The starting design was a nanobody of 125 residues, set against a mostly helical face of the 50S ribosomal protein L7ae from an Oscillospiraceae bacterium. All structures and binding outcomes here were computed, and none came from an assay.

Target: MPNDRFLSLLGLARRAGKISLGFDSSVGSAIKKESALILTTKDISPKSMKELRYALTQCQVDIFEIPYDIDDMRSAVGKAVRIVSVNDGGFAAQARQLLNAVKGEE

Starting design: QVQLVESGGGLVQTGGSLRLSCAASGRTFLLALMGWFRQAPGKEREFVSSIRAFGGRTFYANSVKGRFTISRDNAKNTVYLQMNSLKAEDTAVYYCAAKSWGPESSSIEEGFDYWGQGTQVTVSS

Predicted structure:
């Protein structure tokens, strides 16, 4: 999926300083109420998902699974992570729209 | 938000053993890392050991490796420090500490947000 519009959006969000990468940073952003959306890759383990939901117990943020793996994330945001936080409402809204289109095609 | 309560301190002879406990209460889901620091009279507080909330990964100061073991009981939100082969230089007030989720950092010895009141450990000859 090279040149994917969704992955390109994540790259833009990172360059704008509006994305947190990895479990610890993403949860930290959610706890600070900086997170507009949490994204998890398709290859996240059930154990990691359970740990994520526990750490977010009192956070009001949506968690969306995306149809990409850790290698796609390395390409898009420059770090091999399975969890990211989108920390901007505009980027999050665009991400949600692109995810709806992707889920309809896949 | 989180309270930490240490127990298990006391007086022990050189070569002896002691087990410290730290019970966490409150919003314990906030905690990424729990651990132990110590402060001897006239010295700076120093890192002793820590353990991550998930995965069980542990970290130790060089001065205690092989003698101290940290462990965690997730059901009780309690962290333990088993201290064996105790030496006079282990005499200190031992503090439980915890670190919230946040930006990943290379330092596992800094940025602890919550602290207990401390428990005295005295090692006599």
């Amino acid at each position: 999926m090279p040149n994917d519009r969704f992955l390109s959006l994540l790259g833009l969000a990172r360059r704008a300083g509006k994305i947190s990468l990895g479990f610890d940073s993403s949860v930290g952003s959610a706890i600070k109420k900086e997170s507009a959306l949490i994204l998890t890759t398709k290859d996240i383990s059930p154990k990691s998902m359970k740990e994520l939901r526990y750490a977010l117990t009192q956070c009001q943020v949506d968690i969306f699974e995306i149809p990409y793996d850790i290698d796609d994330m390395r390409s898009a945001v420059g770090k091999a992570v399975r969890i990211v936080s989108v920390n901007d409402g505009g980027f999050a809204a665009q991400a949600r729209q692109l995810l709806n289109a992707v889920k309809g095609e896949e | 938000q989180v309270q930490l309560v240490e127990s298990g301190g006391g007086l022990v002879q050189t070569g002896g053993s002691l087990r410290l406990s730290c019970a966490a209460s409150g919003r314990t889901f906030l905690l990424a890392l729990m651990g132990w620091f110590r402060q001897a009279p006239g010295k700076e507080r120093e890192f002793v050991s820590s353990i991550r909330a998930f995965g069980g990964r542990t970290f130790y100061a060089n001065s205690v490796k092989g003698r101290f073991t940290i462990s965690r009981d997730n059901a009780k939100n309690t962290v333990y420090l088993q201290m064996n082969s105790l030496k006079a230089e282990d005499t200190a007030v031992y503090y439980c500490a915890a670190k919230s989720w946040g930006p990943e950092s290379s330092s596992i010895e800094e940025g602890f947000d919550y602290w207990g009141q401390g428990t005295q450990v005295t090692v006599s000859s």

Numbering runs sequentially along each chain, without an antibody scheme. In CDR1, F29 lay against target Y54, T57 and Q58, and L30 against target I31. In CDR2, R52 formed a salt bridge with target D24, while F54 rested on target F23, E51 and Y54. In CDR3, W101 covered target F23, D24, V27, I31 and A55, and G102 hydrogen-bonded backbone to backbone with target D24 and S25. Binder E104 touched target D24, hydrogen-bonded to S25 and paired with K79. Each substitution was made in the binder, on the current lead, which at first was this design.

L30→V shortened the CDR1 side chain lying on target I31. Carrying it, the binder was predicted to bind worse than the starting design. No reliable pose emerged. Valine branches close to the backbone and may have lacked the reach to meet I31.

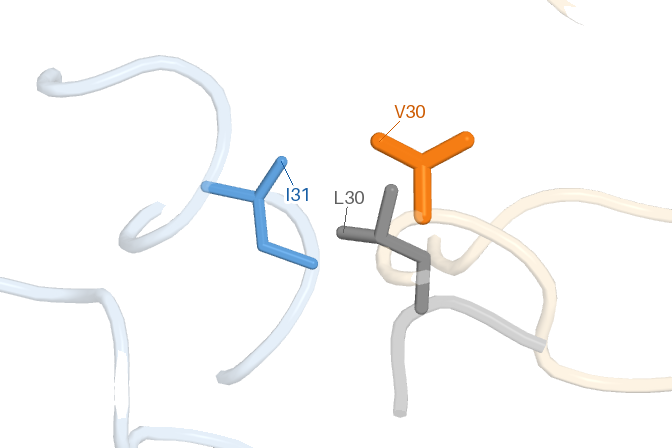
L30→V beside target I31, with the old side chain gray, the new one orange and target residues blue. In every panel, a dashed line is a polar contact in that particular model; the text goes by what most predictions agree on, which may be fewer bonds.

R52→H replaced the CDR2 arginine paired with target D24. With histidine installed, the design was expected to be a far inferior binder. It could not be placed with confidence. Histidine is shorter and mostly uncharged at neutral pH, so it probably could not maintain the salt bridge.

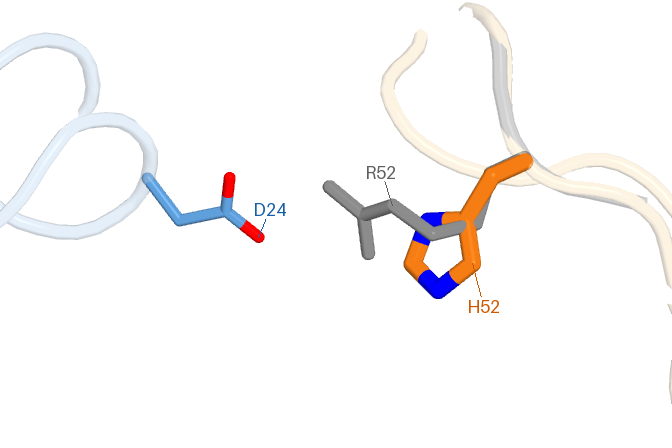
R52→H near target D24, overlaid on the lead's pose.

T28→V altered a CDR1 residue that only grazed target Y54. The computed outcome was a gain in binding, and this design became the current lead. Valine grazed the same tyrosine, so the contacts did not explain the gain from exchanging a hydroxyl for a methyl.

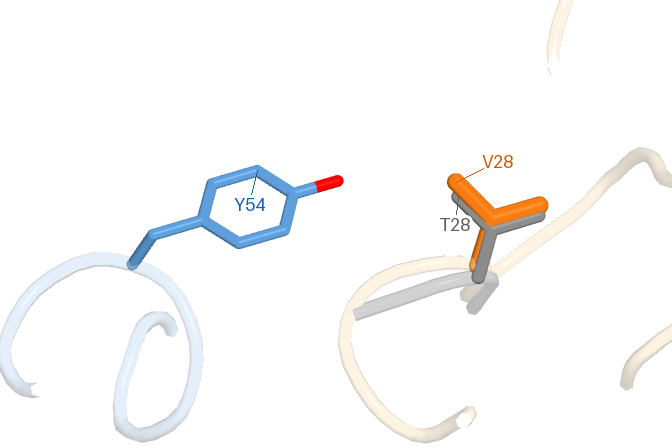
T28→V next to target Y54.

R27→G, F29→W and L30→E came together in CDR1. R27 had hydrogen-bonded to target Q58, F29 had lain on target Y54, T57 and Q58, and L30 on target I31. The predicted effect was favorable for binding, and all three were carried forward as the current lead. G27 made no lasting contact, while W29 and E30 kept their predecessors' partners. The larger indole may have covered its patch more fully, and glutamate's methylenes could still reach I31, but no single substitution could be credited.

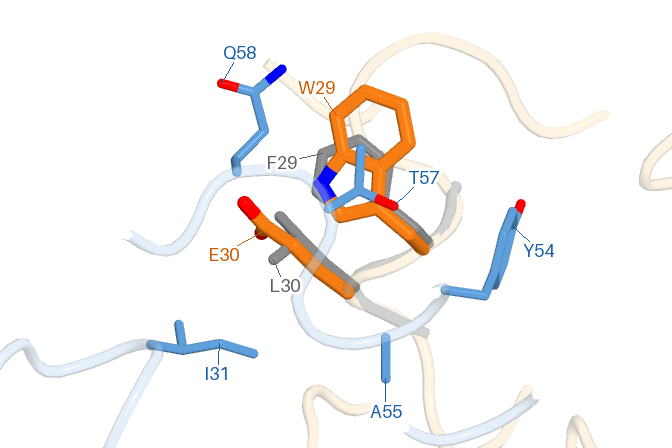
F29→W and L30→E among target I31, Y54, A55, T57 and Q58.

W29→Y changed the ring resting on target Y54, T57 and Q58. Once tyrosine was adopted, the binder was modelled as holding the target much more loosely. There was no dependable pose. Since phenylalanine had served here earlier, smaller size seemed an incomplete explanation, and the hydroxyl may have been poorly accommodated.

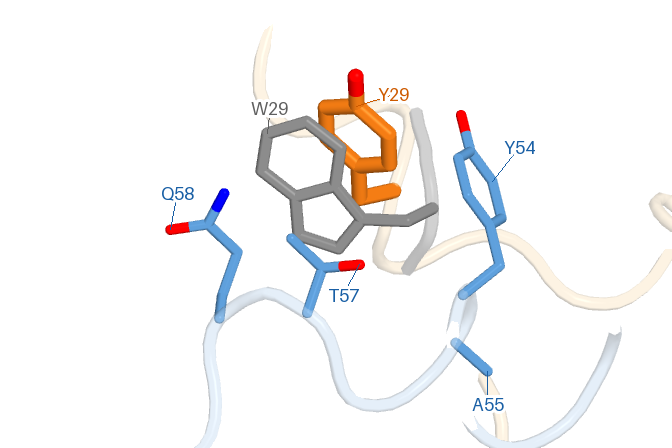
W29→Y beside target Y54, A55, T57 and Q58.

G102→R, P103→I and E104→D rewrote part of CDR3. In the current lead, G102 bonded to the backbone of target D24, P103 brushed target S25, and E104 only skimmed both. The variant was predicted to be far less able to bind. Its placement was uncertain. Replacing both glycine and proline could have reshaped the loop, though the three effects could not be separated.

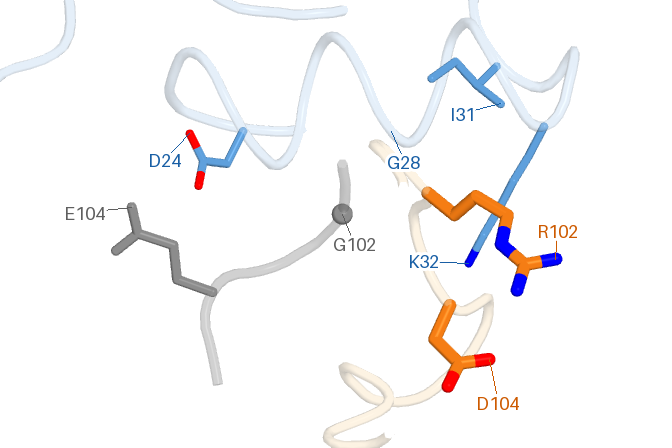
G102→R and E104→D near target D24, G28, I31 and K32, overlaid on the lead's pose.

F54→V removed the CDR2 ring that lay on target F23, E51 and Y54. Carrying valine, the binder was expected to bind worse than the current lead. V54 touched target E51, Y54 and A55 but missed F23. Binder W29 also lost target Y54 and T57, and binder E30 lost I31, suggesting that the short side chain let the nanobody shift at CDR1's expense.

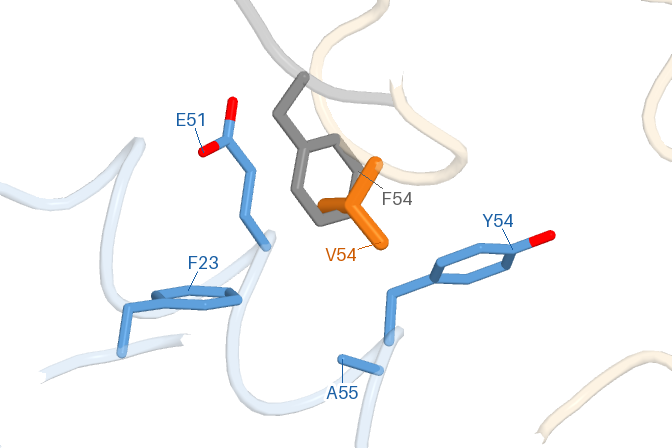
F54→V among target F23, E51, Y54 and A55.

E104→S took an acid from CDR3, where it had been in slight contact with target D24 and S25. With serine installed, the design was predicted to be a much poorer binder. No credible pose was found. Such light contacts did not account for the loss, although the glutamate may have supported the loop's shape.

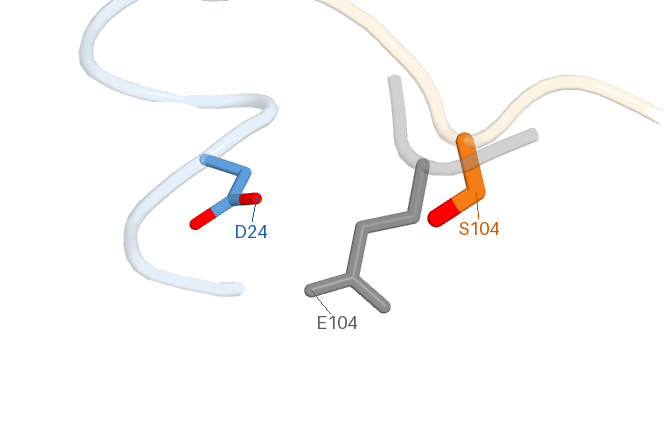
E104→S near target D24, overlaid on the lead's pose.

F54→Y added a hydroxyl to the binder ring seated on target F23, E51 and Y54. The modelled outcome was a large loss of binding. The complex had no well-defined arrangement. On a rigid ring, the hydroxyl may have been forced against the target without a suitable partner.

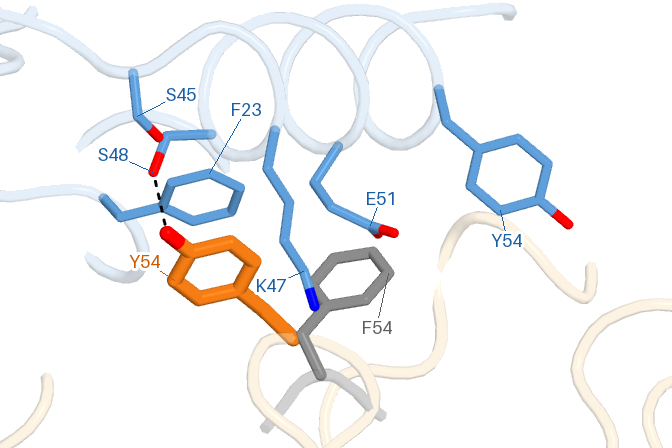
F54→Y among target F23, S45, K47, S48, E51 and Y54.

W29→F, W101→N and P103→G spanned CDR1 and CDR3. W29 had lain on target Y54, T57 and Q58, W101 had covered target F23, D24, V27, I31 and A55, and P103 had brushed target S25. The computed effect was strongly unfavorable. No pose could be trusted. A small polar asparagine would plausibly leave the hydrophobic patch under W101 bare, but the other substitutions may have contributed.

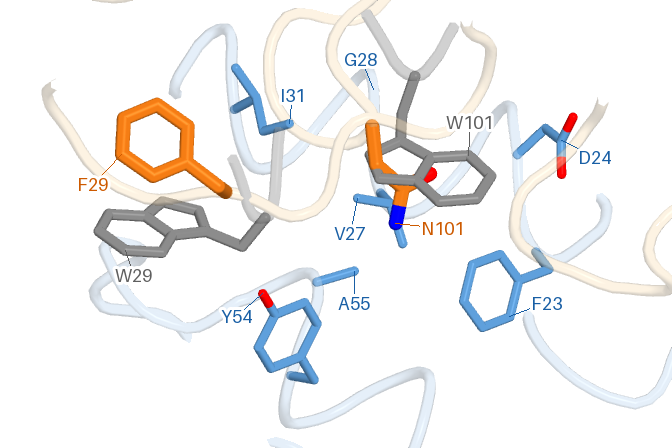
W101→N and W29→F by target F23, D24, V27, G28, I31, Y54 and A55, overlaid on the lead's pose.

W101→Y exchanged the CDR3 aromatic covering target F23, D24, V27, I31 and A55. Once it was adopted, the binder was predicted to hold the target more loosely. Tyrosine kept the same partners, but binder F54 lost target F23. The broader indole probably filled this surface better and helped seat CDR2 beside it.

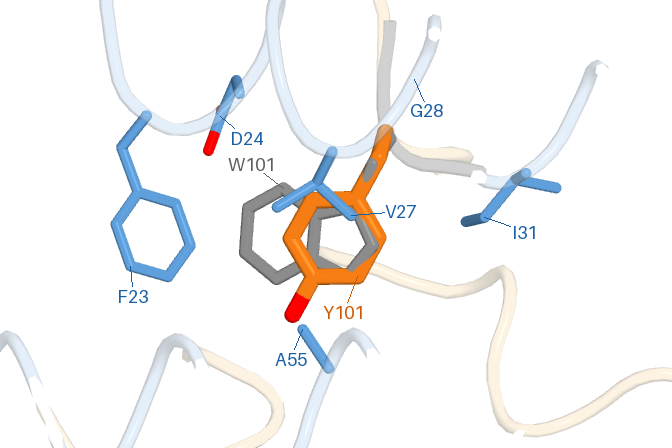
W101→Y over target F23, D24, V27, G28, I31 and A55.

V28→T, E30→L and G102→R combined two reversions with a CDR3 substitution. V28 had grazed target Y54, E30 had lain on target I31, and G102 had bonded to the backbone of target D24. The variant was computed to be much less able to bind. It had no settled pose. T28 and L30 had both been compatible with the starting pose, which cast suspicion on the arginine without isolating it.

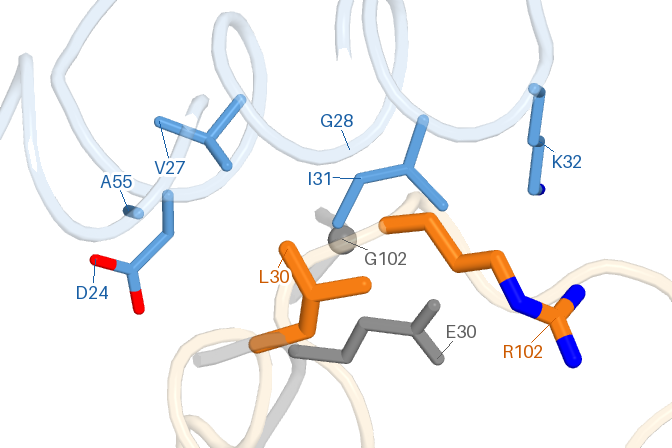
G102→R and E30→L near target D24, V27, G28, I31, K32 and A55, overlaid on the lead's pose.

G102→V altered only the CDR3 glycine bonded to the backbone of target D24. Carrying it, the binder was predicted to bind far worse than the current lead. No convincing pose remained. Two backbones this close probably left little room for a side chain, and the loop may also have needed glycine's conformational freedom.

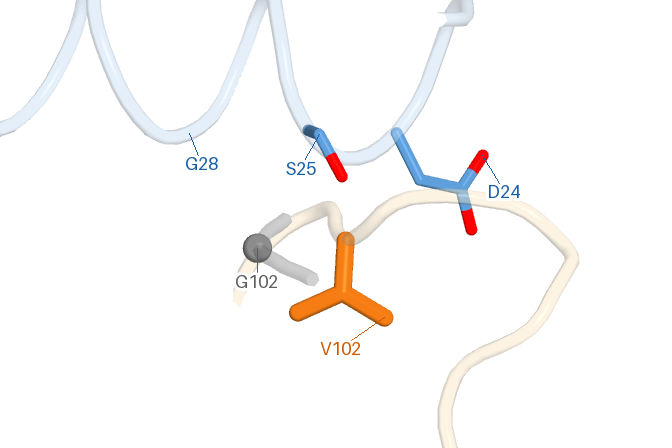
G102→V against target D24, S25 and G28, overlaid on the lead's pose.

R52→K, F54→L and P103→D were made together. R52 had paired with target D24, F54 had rested on target F23, E51 and Y54, and P103 had brushed target S25. With these installed, the design was expected to be a far weaker binder. Its position was unresolved. Lysine kept the charge but lacked arginine's forked hydrogen-bonding group, and the new aspartate could have been repelled by target D24. Neither explanation was tested separately.

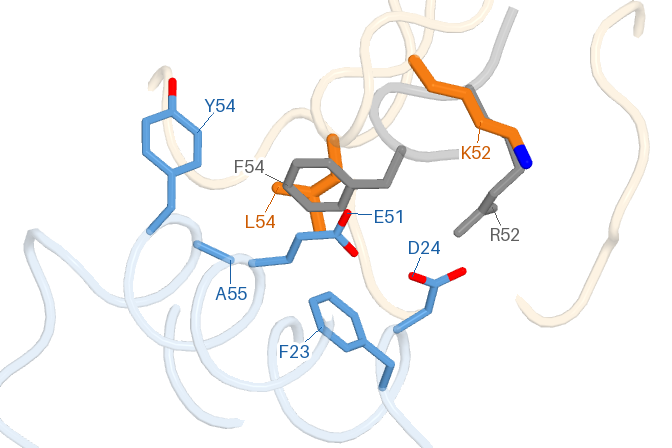
F54→L and R52→K among target F23, D24, E51, Y54 and A55.

F54→W enlarged the binder ring on target F23, E51 and Y54. The predicted outcome was a large loss of binding. The variant could not be positioned reliably. As with tyrosine, extra rigid bulk may not have fitted between these residues.

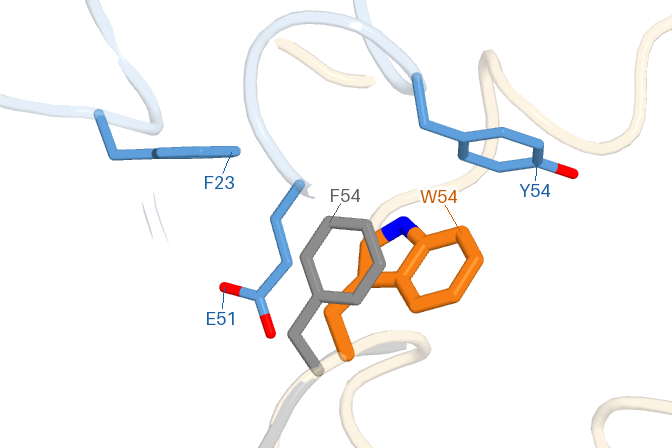
F54→W by target F23, E51 and Y54, overlaid on the lead's pose.

F54→T put a small polar residue where the ring had met target F23, E51 and Y54. The modelled effect was unfavorable for binding. T54 kept target E51 and Y54 but not F23. Binder W29 again lost target Y54 and T57, and binder E30 lost I31. The resemblance to valine suggested that short reach mattered more than polarity.

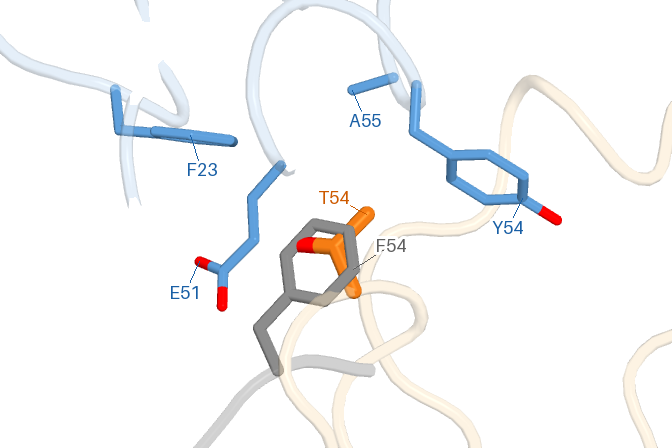
F54→T among target F23, E51, Y54 and A55.

V28→T, F54→R and G102→A touched all three loops. V28 had grazed target Y54, F54 had rested on target F23, E51 and Y54, and G102 had bonded to the backbone of target D24. Once these were adopted, the binder was predicted to hold the target far more loosely. No secure pose emerged. Even alanine might have crowded the backbone contact, but this design could not apportion the loss.

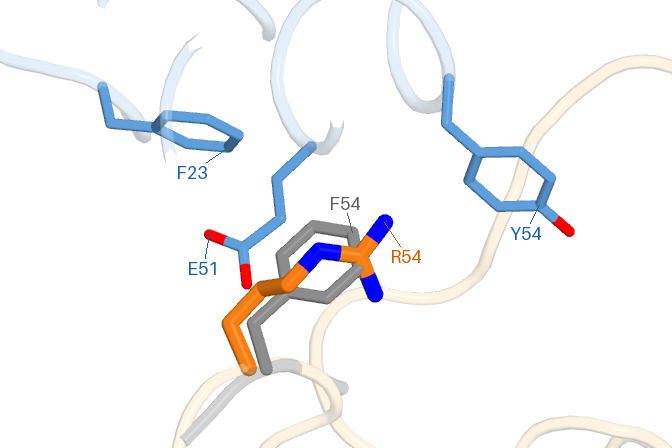
F54→R by target F23, E51 and Y54, overlaid on the lead's pose.

F54→G removed the entire binder side chain facing target F23, E51 and Y54. The variant was expected to be far less able to bind. Its pose was indeterminate. Glycine offered nothing to cover that surface and may also have loosened CDR2.

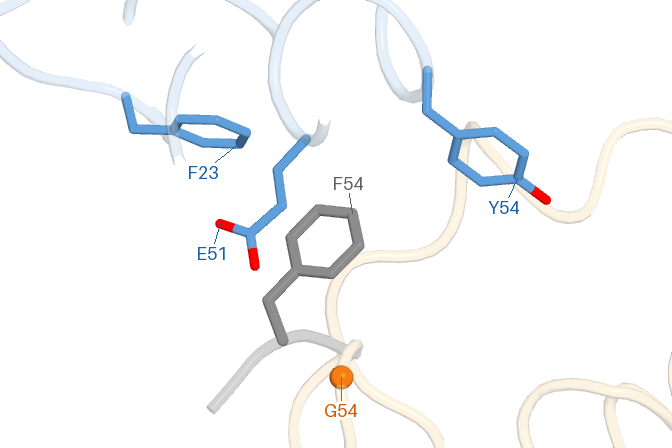
F54→G by target F23, E51 and Y54, overlaid on the lead's pose.

F54→R, by itself, replaced the ring on target F23, E51 and Y54 with a long cationic side chain. Carrying it, the binder was predicted to bind better, and it became the current lead. R54 gave up target Y54 but lay against F23 and E51, formed a salt bridge with E51 and hydrogen-bonded to S48. Its flexible stem apparently preserved the packing while its tip found polar partners that phenylalanine could not use. The earlier loss with this arginine therefore probably arose from G102→A, V28→T or both.

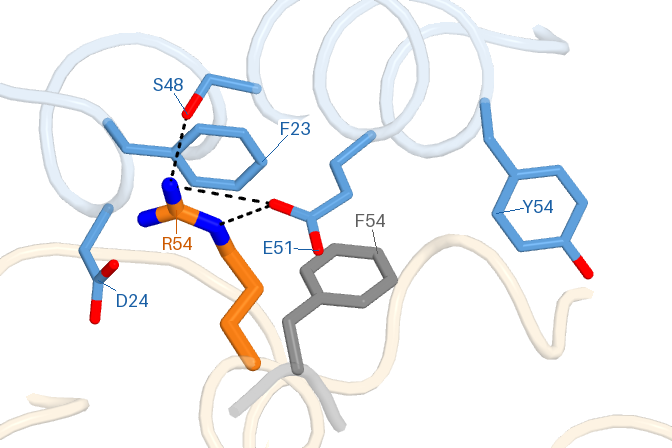
F54→R among target F23, D24, S48, E51 and Y54.

That design was the best overall, carrying R27→G, T28→V, F29→W, L30→E and F54→R. It was predicted to bind far better than the start, with moderate confidence in the modelled interface.

Final design: QVQLVESGGGLVQTGGSLRLSCAASGGVWELALMGWFRQAPGKEREFVSSIRARGGRTFYANSVKGRFTISRDNAKNTVYLQMNSLKAEDTAVYYCAAKSWGPESSSIEEGFDYWGQGTQVTVSS

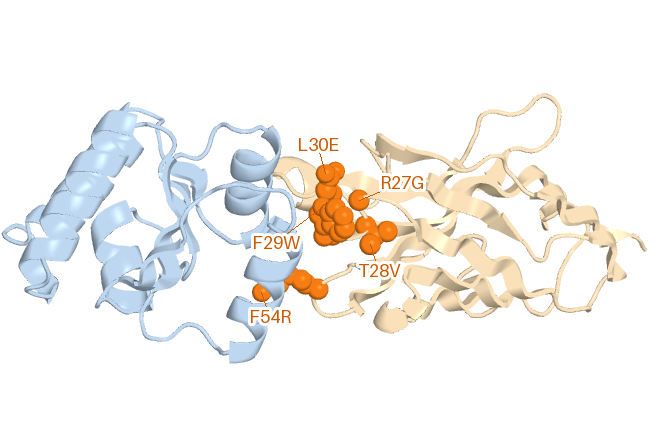
The whole final complex, with the target pale blue, the binder pale orange and side chains that differ from the start as orange spheres.

The predictions favored a broad tryptophan at binder position 101 over target F23, V27, I31 and A55, followed by glycine at 102 for backbone bonding to target D24, which binder S105 also touched. At binder 54 they favored arginine, long enough to reach target F23 and able to engage E51 and S48. In CDR1 they favored valine at 28 and, as part of a joint change, tryptophan at 29 on target Y54, T57 and Q58 with glutamate at 30 reaching I31. They also supported retaining binder R52 and E104, although neither was among the main contacts of the final model. The choices to avoid, by these predictions, were short residues or enlarged rings at 54, tyrosine at 29 or 101, valine at 30, and probably any side chain at 102.